Client: Which surface does this nanobody cover on its target, an aspartyl protease from Eubacteriales?

The target sequence is MEKLIYKNGLLYTNVFLSHDGKEVIVEDVIIDTGAFHTIISPVFLEKLDTEVSLDDEIINAYGLGGGMCSSLRKRIDKIGIGGINIEDMRIDFGEIDPEDRVNGLIGLDFLKAAKIIIDIDENKIFLKD

The starting nanobody is EVQLVESGGGVVQPGGSLRLSCAASGFTAILEIDYWYRQAAGIERELIAAITDNGSTKYVDSVKGRFTISRDNSENTMYLQMNSLRAEDTGLYYCARWALFRSPSGRYRSIASWGQGTLVTVSS

This is the structural model for those sequences.
């Protein structure tokens, strides 16, 4: 069971990333069941100080205003919320929220892989089982 | 934004060498990752080499030991030194850059830029 922070109409958490022996905590990440791909602000890729990988993929996207942005889709050794961890997940590092100072979105890729139950009334998440 | 211009392509015999250049112009970035891709006729574009601004490099097995990716940060230019060229190396070579920067509004932005490509032909 992990507690979420309800503020500004959104559910926030801290996300742990580990890759190539480096670790970072990403604060102000929202739980977003309306998104499939988990995406993290690219500044945290810089903070991980990671090596380049041939499995990296450039993902082009267009925002609501039609502007292009490009995410880097990268396999990360570990991503977690509290004690709930997924290994070897492909995370997008890219532009998320031009206005709200959100550092990331946890999408269905994480939520389904981790078999998460979300309790919206009490602002918390559980593992199924 | 960032503009990339490749040069150095041409016709060379098997076993020969070429040096490709990719000159970049545009913003100062927080993090840059540079790539070389190649595309042979009828084949999907393939990533062949990558380098970060801190010097980390990777190569696909088919070019490892023959190709060297490098950067000159003072001239904002990346290079691909191609040695021991083979007929299967023939193709259109593209550079690309994924860059992280901070916009004037204070937001972190990321964008990829692509060059137009430079043709390498390896033929006897």
């Amino acid at each position: 069971m992990e507690k979420l922070i309800y503020k500004n109409g959104l559910l926030y958490t801290n996300v742990f990333l580990s890759h190539d022996g480096k670790e970072v905590i990403v604060e102000d990440v929202i739980i977003d069941t309306g998104a499939f791909h988990t995406i993290i602000s690219p500044v945290f890729l810089e903070k991980l100080d990671t090596e380049v990988s041939l499995d990296d993929e450039i993902i082009n996207a267009y925002g609501l205003g039609g502007g292009m942005c490009s995410s880097l889709r990268k396999r990360i050794d570990k991503i977690g919320i509290g004690g709930i961890n997924i290994e070897d997940m492909r995370i997008d590092f890219g532009e998320i929220d031009p206005e709200d100072r959100v550092n990331g979105l946890i999408g269905l890729d994480f939520l389904k892989a981790a078999k998460i139950i979300i309790d919206i009334d009490e602002n918390k998440i559980f593992l199924k089982d | 934004e960032v503009q990339l211009v490749e040069s150095g392509g041409g016709v060379v015999q098997p076993g020969g060498s070429l040096r490709l250049s990719c000159a970049a112009s545009g913003f100062t970035a927080i993090l840059e990752i540079d790539y070389w891709y190649r595309q042979a006729a009828g084949i999907e574009r393939e990533l062949i080499a990558a380098i970060t601004d801190n010097g980390s490099t990777k190569y696909v097995d088919s070019v490892k030991g023959r190709f060297t990716i490098s950067r000159d940060n003072s001239e904002n230019t990346m290079y691909l030194q191609m040695n021991s060229l083979r007929a299967e190396d023939t193709g259109l070579y593209y550079c690309a850059r994924w860059a992280l920067f901070r916009s004037p509004s204070g937001r972190y932005r990321s964008i990829a830029s692509w060059g137009q490509g430079t043709l390498v032909t390896v033929s006897s």

Consultant: It covers a helical patch around target P42, V43 and L45, the loop from T50 to D56, and strand residues including I58, S70 and L72. Much of this surface is hydrophobic, with acidic residues such as E51 and E95 alongside. Every statement about binding here rests on a prediction of the interface, so structures and outcomes alike are computed, not measured. Numbering is sequential along each chain and follows no antibody scheme.

Client: What happens with Y108→Q in the binder's CDR3?

Consultant: It is expected to hurt, so the starting design remains the running best. Glutamine rests against target V43 as tyrosine does, but binder S110 loses contact with target P42. A polar amide may be a poorer partner for valine than an aromatic ring.

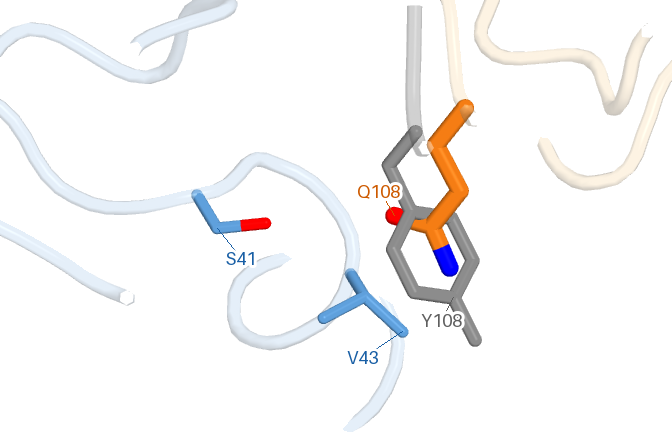
Y108→Q is shown near target S41 and V43, with the old side chain gray, the new one orange and target residues blue. Here and below, any dashes link polar atoms that lie close in one sampled model; the text goes by what most predictions agree on, which may be fewer bonds.

Client: And S56→D, in CDR2?

Consultant: That is predicted to be tolerated, without gain, and is not kept. Serine only grazes target E51 and V52. Aspartate hydrogen-bonds to the V52 backbone but brings a negative charge close to E51, and some CDR3 contacts disappear. These effects may cancel.

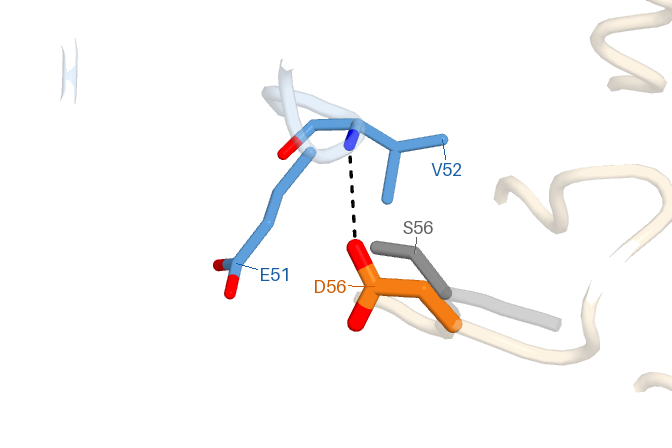
S56→D is shown with target E51 and V52.

Client: How does I33→Y in CDR1 fare?

Consultant: It is expected to help, and this candidate becomes the running best. Isoleucine hardly reaches target V52 and L72. Tyrosine lies against both, as well as E51 and K74, and hydrogen-bonds to the side chain and backbone of T50. Binder Y35 also gains a hydrogen bond to target D56. The longer ring probably fills unused space while delivering its hydroxyl to polar partners.

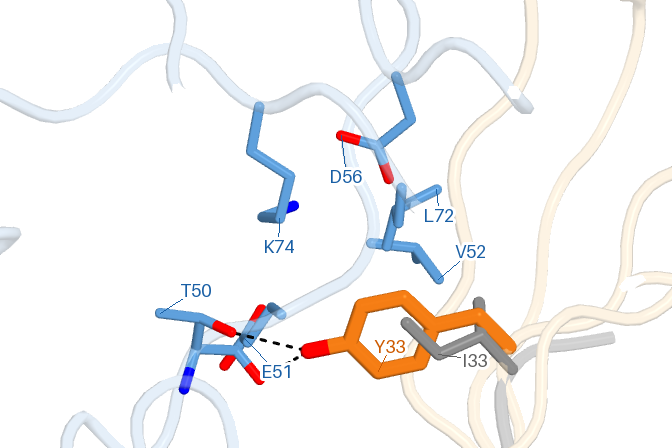
I33→Y is shown among target T50, E51, V52, D56, L72 and K74.

Client: What about its neighbor, with E32→F?

Consultant: The prediction is essentially unchanged, so glutamate stays. Neither side chain keeps a steady contact with the target, which may explain why such different chemistry matters so little.

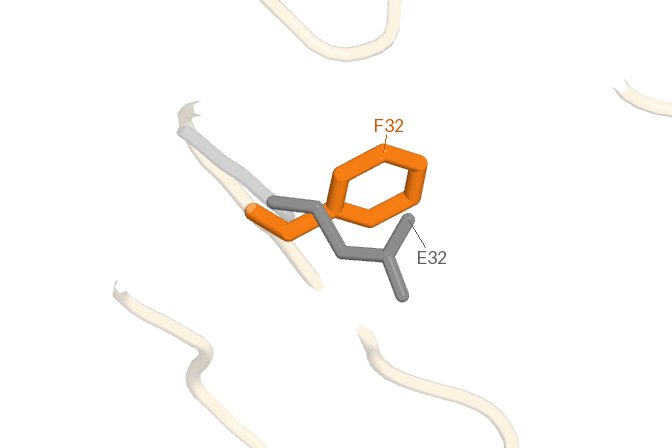
E32→F is shown with no target residue close enough to draw.

Client: Suppose the binder takes Y108→L.

Consultant: Leucine is predicted to be tolerated, though it is not adopted. It only brushes target V43 and E95, whereas tyrosine sits against V43. Binder S110 loses target P42 just as with glutamine, so that loss alone cannot explain glutamine's penalty. Hydrophobic character may be what counts here, although the two candidates have different backgrounds.

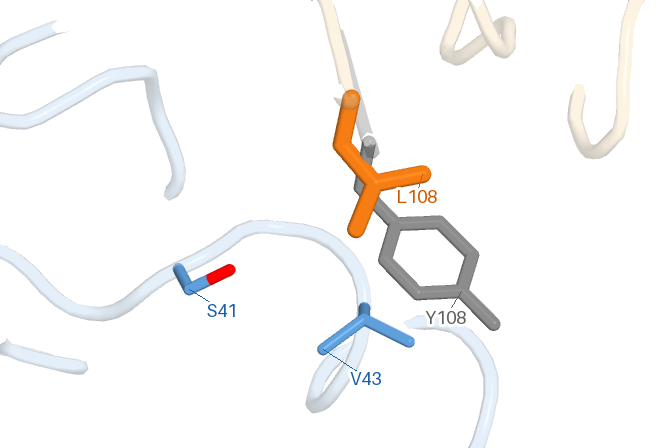
Y108→L is shown beside target S41 and V43.

Client: What comes of pairing Y33→I with W98→F in CDR3?

Consultant: The pair is predicted to be damaging, and the running best stands. Isoleucine gives up the hydrogen bonds to target T50. Tryptophan spans target P42, L45 and L72, while the smaller phenylalanine meets S71 and L72 and misses the helix. Undoing the tyrosine could account for the decline, so phenylalanine's share is unclear.

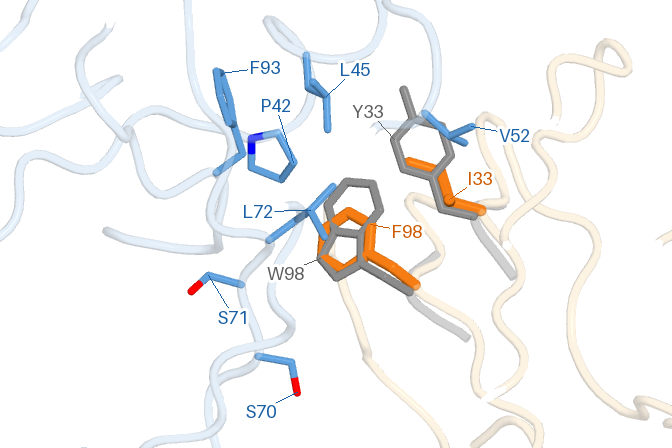
W98→F and Y33→I are shown with target residues including P42, L45, V52, S71 and L72.

Client: And Y33→T together with Y108→N?

Consultant: This candidate is expected to hurt greatly and is dropped. The binder cannot be placed reliably, so there are no new contacts to read. Removing one ring from target V52 and L72 and another from V43 plausibly costs too much packing, but the effects cannot be separated.

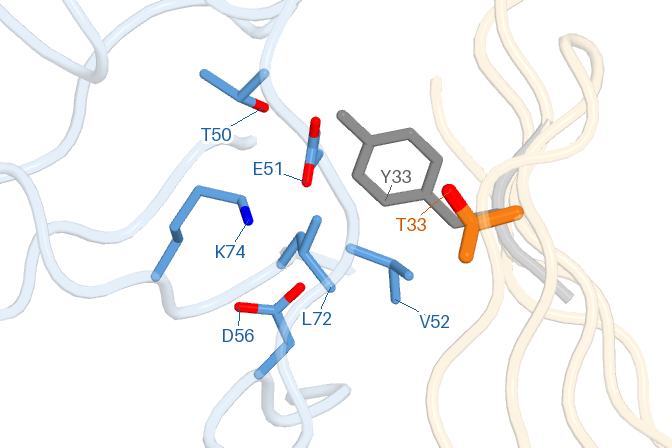
Y33→T is shown with target T50, E51, V52, D56, L72 and K74.

Client: What does A112→H do in CDR3?

Consultant: It is predicted to be severely damaging, so alanine stays. Alanine touches target I58; histidine keeps that contact and adds packing and hydrogen bonds with N60 and S70. The contacts do not explain the result, and they show that a busier interface need not be a better one.

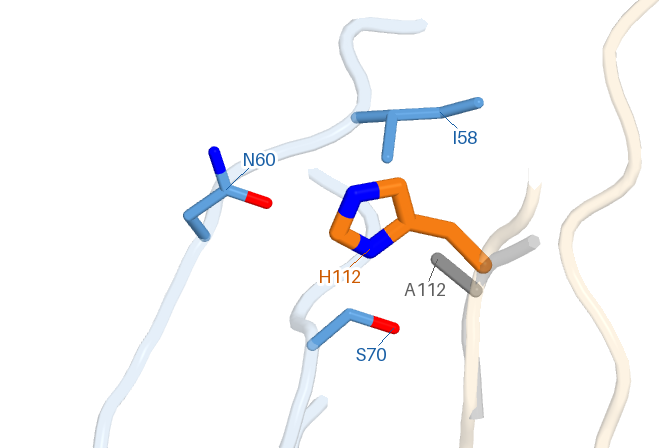
A112→H is shown near target I58, N60 and S70.

Client: How about L100→N in the same loop?

Consultant: That mutation is expected to hurt and is left out. In the running best, leucine lies across target P42, V43 and E46, while asparagine reaches only P42. A polar group of similar size seems less suited to covering this partly hydrophobic helix.

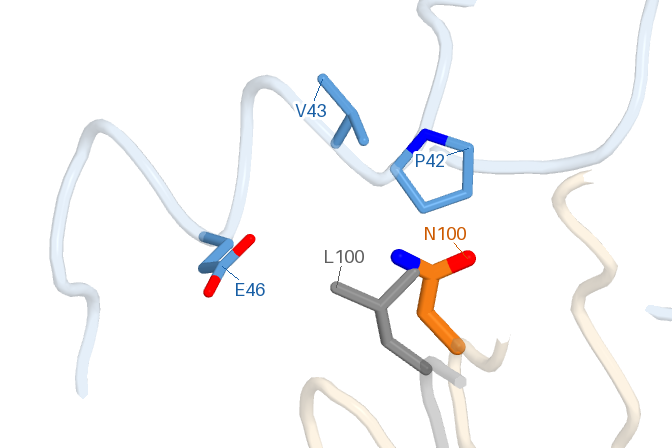
L100→N is shown with target P42, V43 and E46.

Client: What if S56→M comes with S110→R in CDR3?

Consultant: Together they are predicted to be highly damaging, and neither is kept. Binder S56 normally hydrogen-bonds to target E51, while binder S110 sits against target P42 and bonds to the S70 backbone. The mutant has no trustworthy binding arrangement. Arginine might be too bulky so near the target strand, but methionine could also contribute.

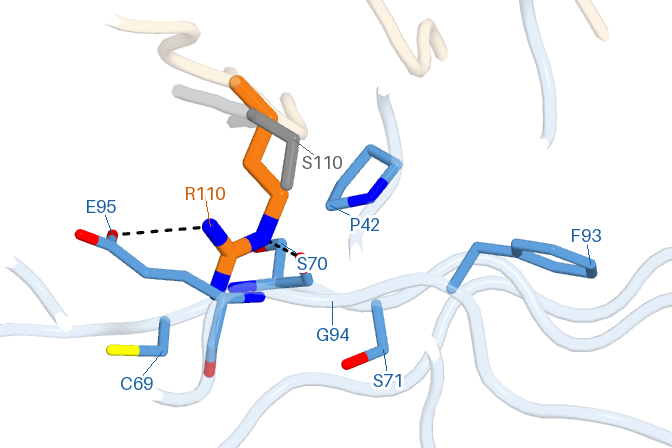
S110→R is shown with target residues including P42, S70, F93 and E95.

Client: And W98→S by itself?

Consultant: It is expected to hurt badly, so tryptophan is retained. With serine replacing the ring that bridges target P42, L45 and L72, the model finds no convincing placement. Because this is a single mutation, it suggests that binder W98 is a hydrophobic anchor between the target's helix and strand.

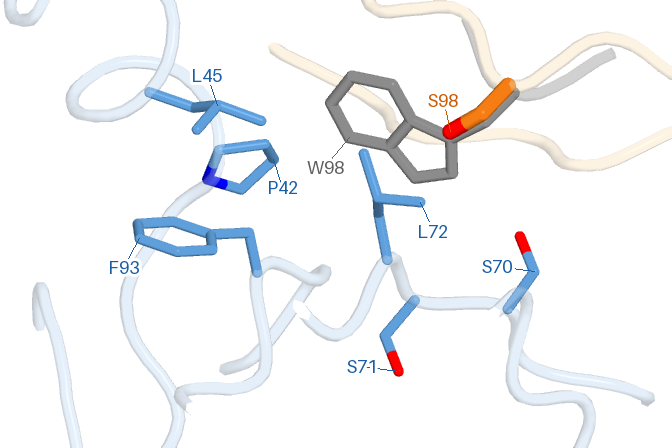
W98→S is shown among target P42, L45, S70, S71, L72 and F93.

Client: What is the outlook for R109→K in CDR3?

Consultant: Lysine is predicted to be tolerated, leaving the running best as it is. Arginine forms a salt bridge with target E95, which lysine scarcely reaches. That bridge therefore looks dispensable, at least while a positive charge remains nearby.

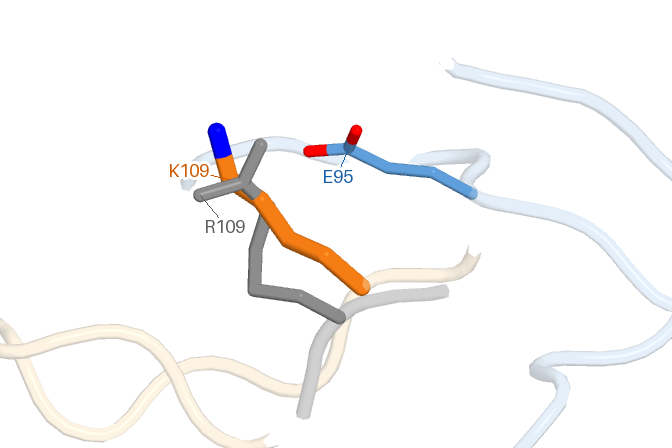
R109→K is shown beside target E95.

Client: How do W98→L and R109→Q do together?

Consultant: They are expected to hurt and are not carried forward. Leucine keeps target L72 but loses P42 and L45, and glutamine forfeits the E95 salt bridge. Reduced reach at binder position 98 fits the other substitutions there, although the lost charge may matter too.

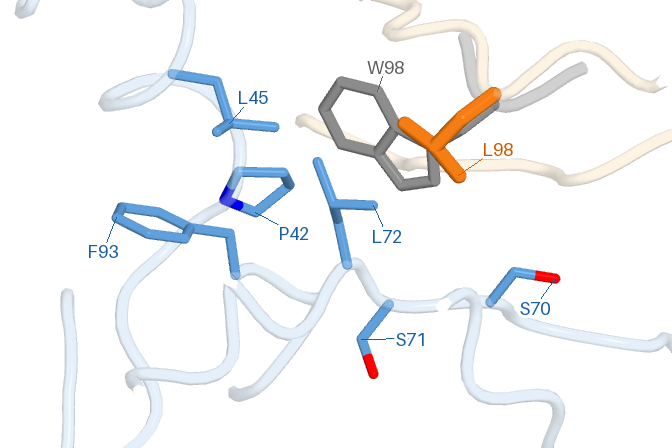
W98→L is shown with target P42, L45, S70, S71, L72 and F93.

Client: What about S56→A with S110→G?

Consultant: This pair is predicted to be advantageous and joins Y33 in the running best. Alanine trades serine's hydrogen bond to target E51 for packing against it. Glycine gives up contact with target P42 and pairs with S70 backbone to backbone. Binder T52 also gains a hydrogen bond to the target's V52 backbone, and binder W98 reaches target I58, although contacts with target E46 and K74 lapse. Smaller side chains may let the loops settle closer, but neither mutation can be credited alone.

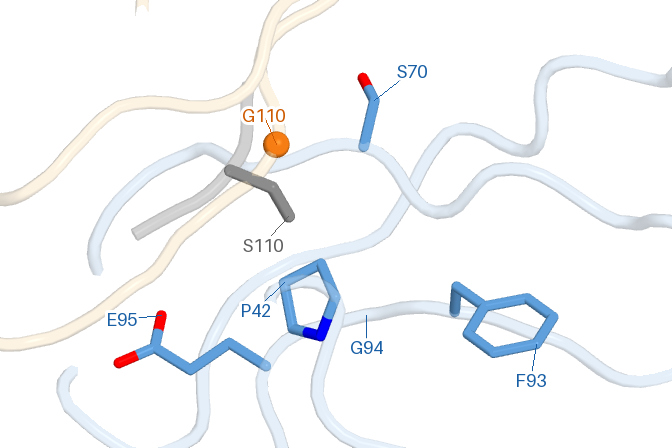
S110→G is shown with target P42, S70, F93, G94 and E95.

Client: On that background, what follows from E32→F and Y108→T?

Consultant: The combination is expected to hurt and is set aside. Binder position 32 still has no steady partner. Threonine keeps contact with target V43, while binder A112 loses target I58 amid other rearrangements. Since E32→F alone appears neutral on the earlier background, suspicion falls on threonine, which offers less hydrophobic surface than tyrosine or leucine.

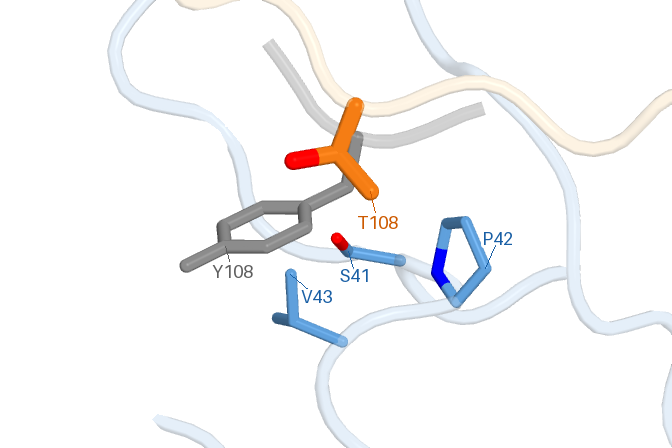
Y108→T is shown near target S41, P42 and V43.

Client: And E32→F with Y33→I?

Consultant: That candidate is predicted to be very damaging, so the running best holds. Isoleucine retains only target V52, losing T50, E51 and L72, and phenylalanine merely skims V52. The binder shifts position, and its Y35 loses the hydrogen bond to the target's D56 side chain. Losing tyrosine is the likely main cause, though phenylalanine may add to it.

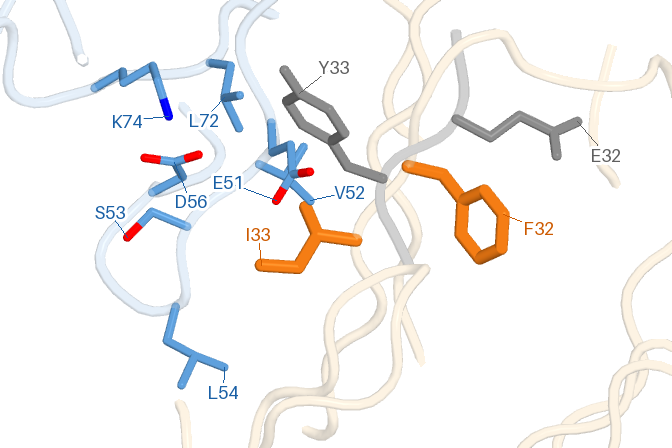
Y33→I and E32→F are shown with target residues including E51, V52, L54, D56 and L72.

Client: Which design comes out best overall?

Consultant: The one carrying I33→Y, S56→A and S110→G. Its predicted binding is far better than the starting design's, and its interface is modelled with confidence.

Its sequence is EVQLVESGGGVVQPGGSLRLSCAASGFTAILEYDYWYRQAAGIERELIAAITDNGATKYVDSVKGRFTISRDNSENTMYLQMNSLRAEDTGLYYCARWALFRSPSGRYRGIASWGQGTLVTVSS

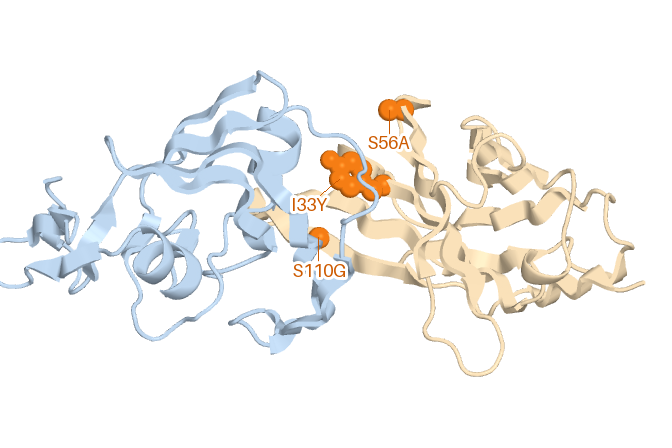
The final complex is shown with the target pale blue, the binder pale orange and the side chains that differ from the start as orange spheres.

Client: So what does this target want from a binder?

Consultant: The predictions favor two large aromatic anchors. Tyrosine at binder position 33 covers target V52 and L72 while hydrogen-bonding to T50, and tryptophan at binder position 98 spans target P42, L45, I58 and L72. Over the target's helix, they favor hydrophobic side chains on the binder: leucine at 100, and tyrosine or leucine at 108.

Elsewhere on the binder they favor small residues, with alanine at 56 and glycine at 110 as a pair, and alanine at 112. Position 109 accepts arginine or lysine near target E95, and phenylalanine at binder position 32 offers no gain. They argue against shrinking either anchor, putting small or amide-bearing polar residues over the helix, placing histidine at 112, or enlarging 56 and 110 together.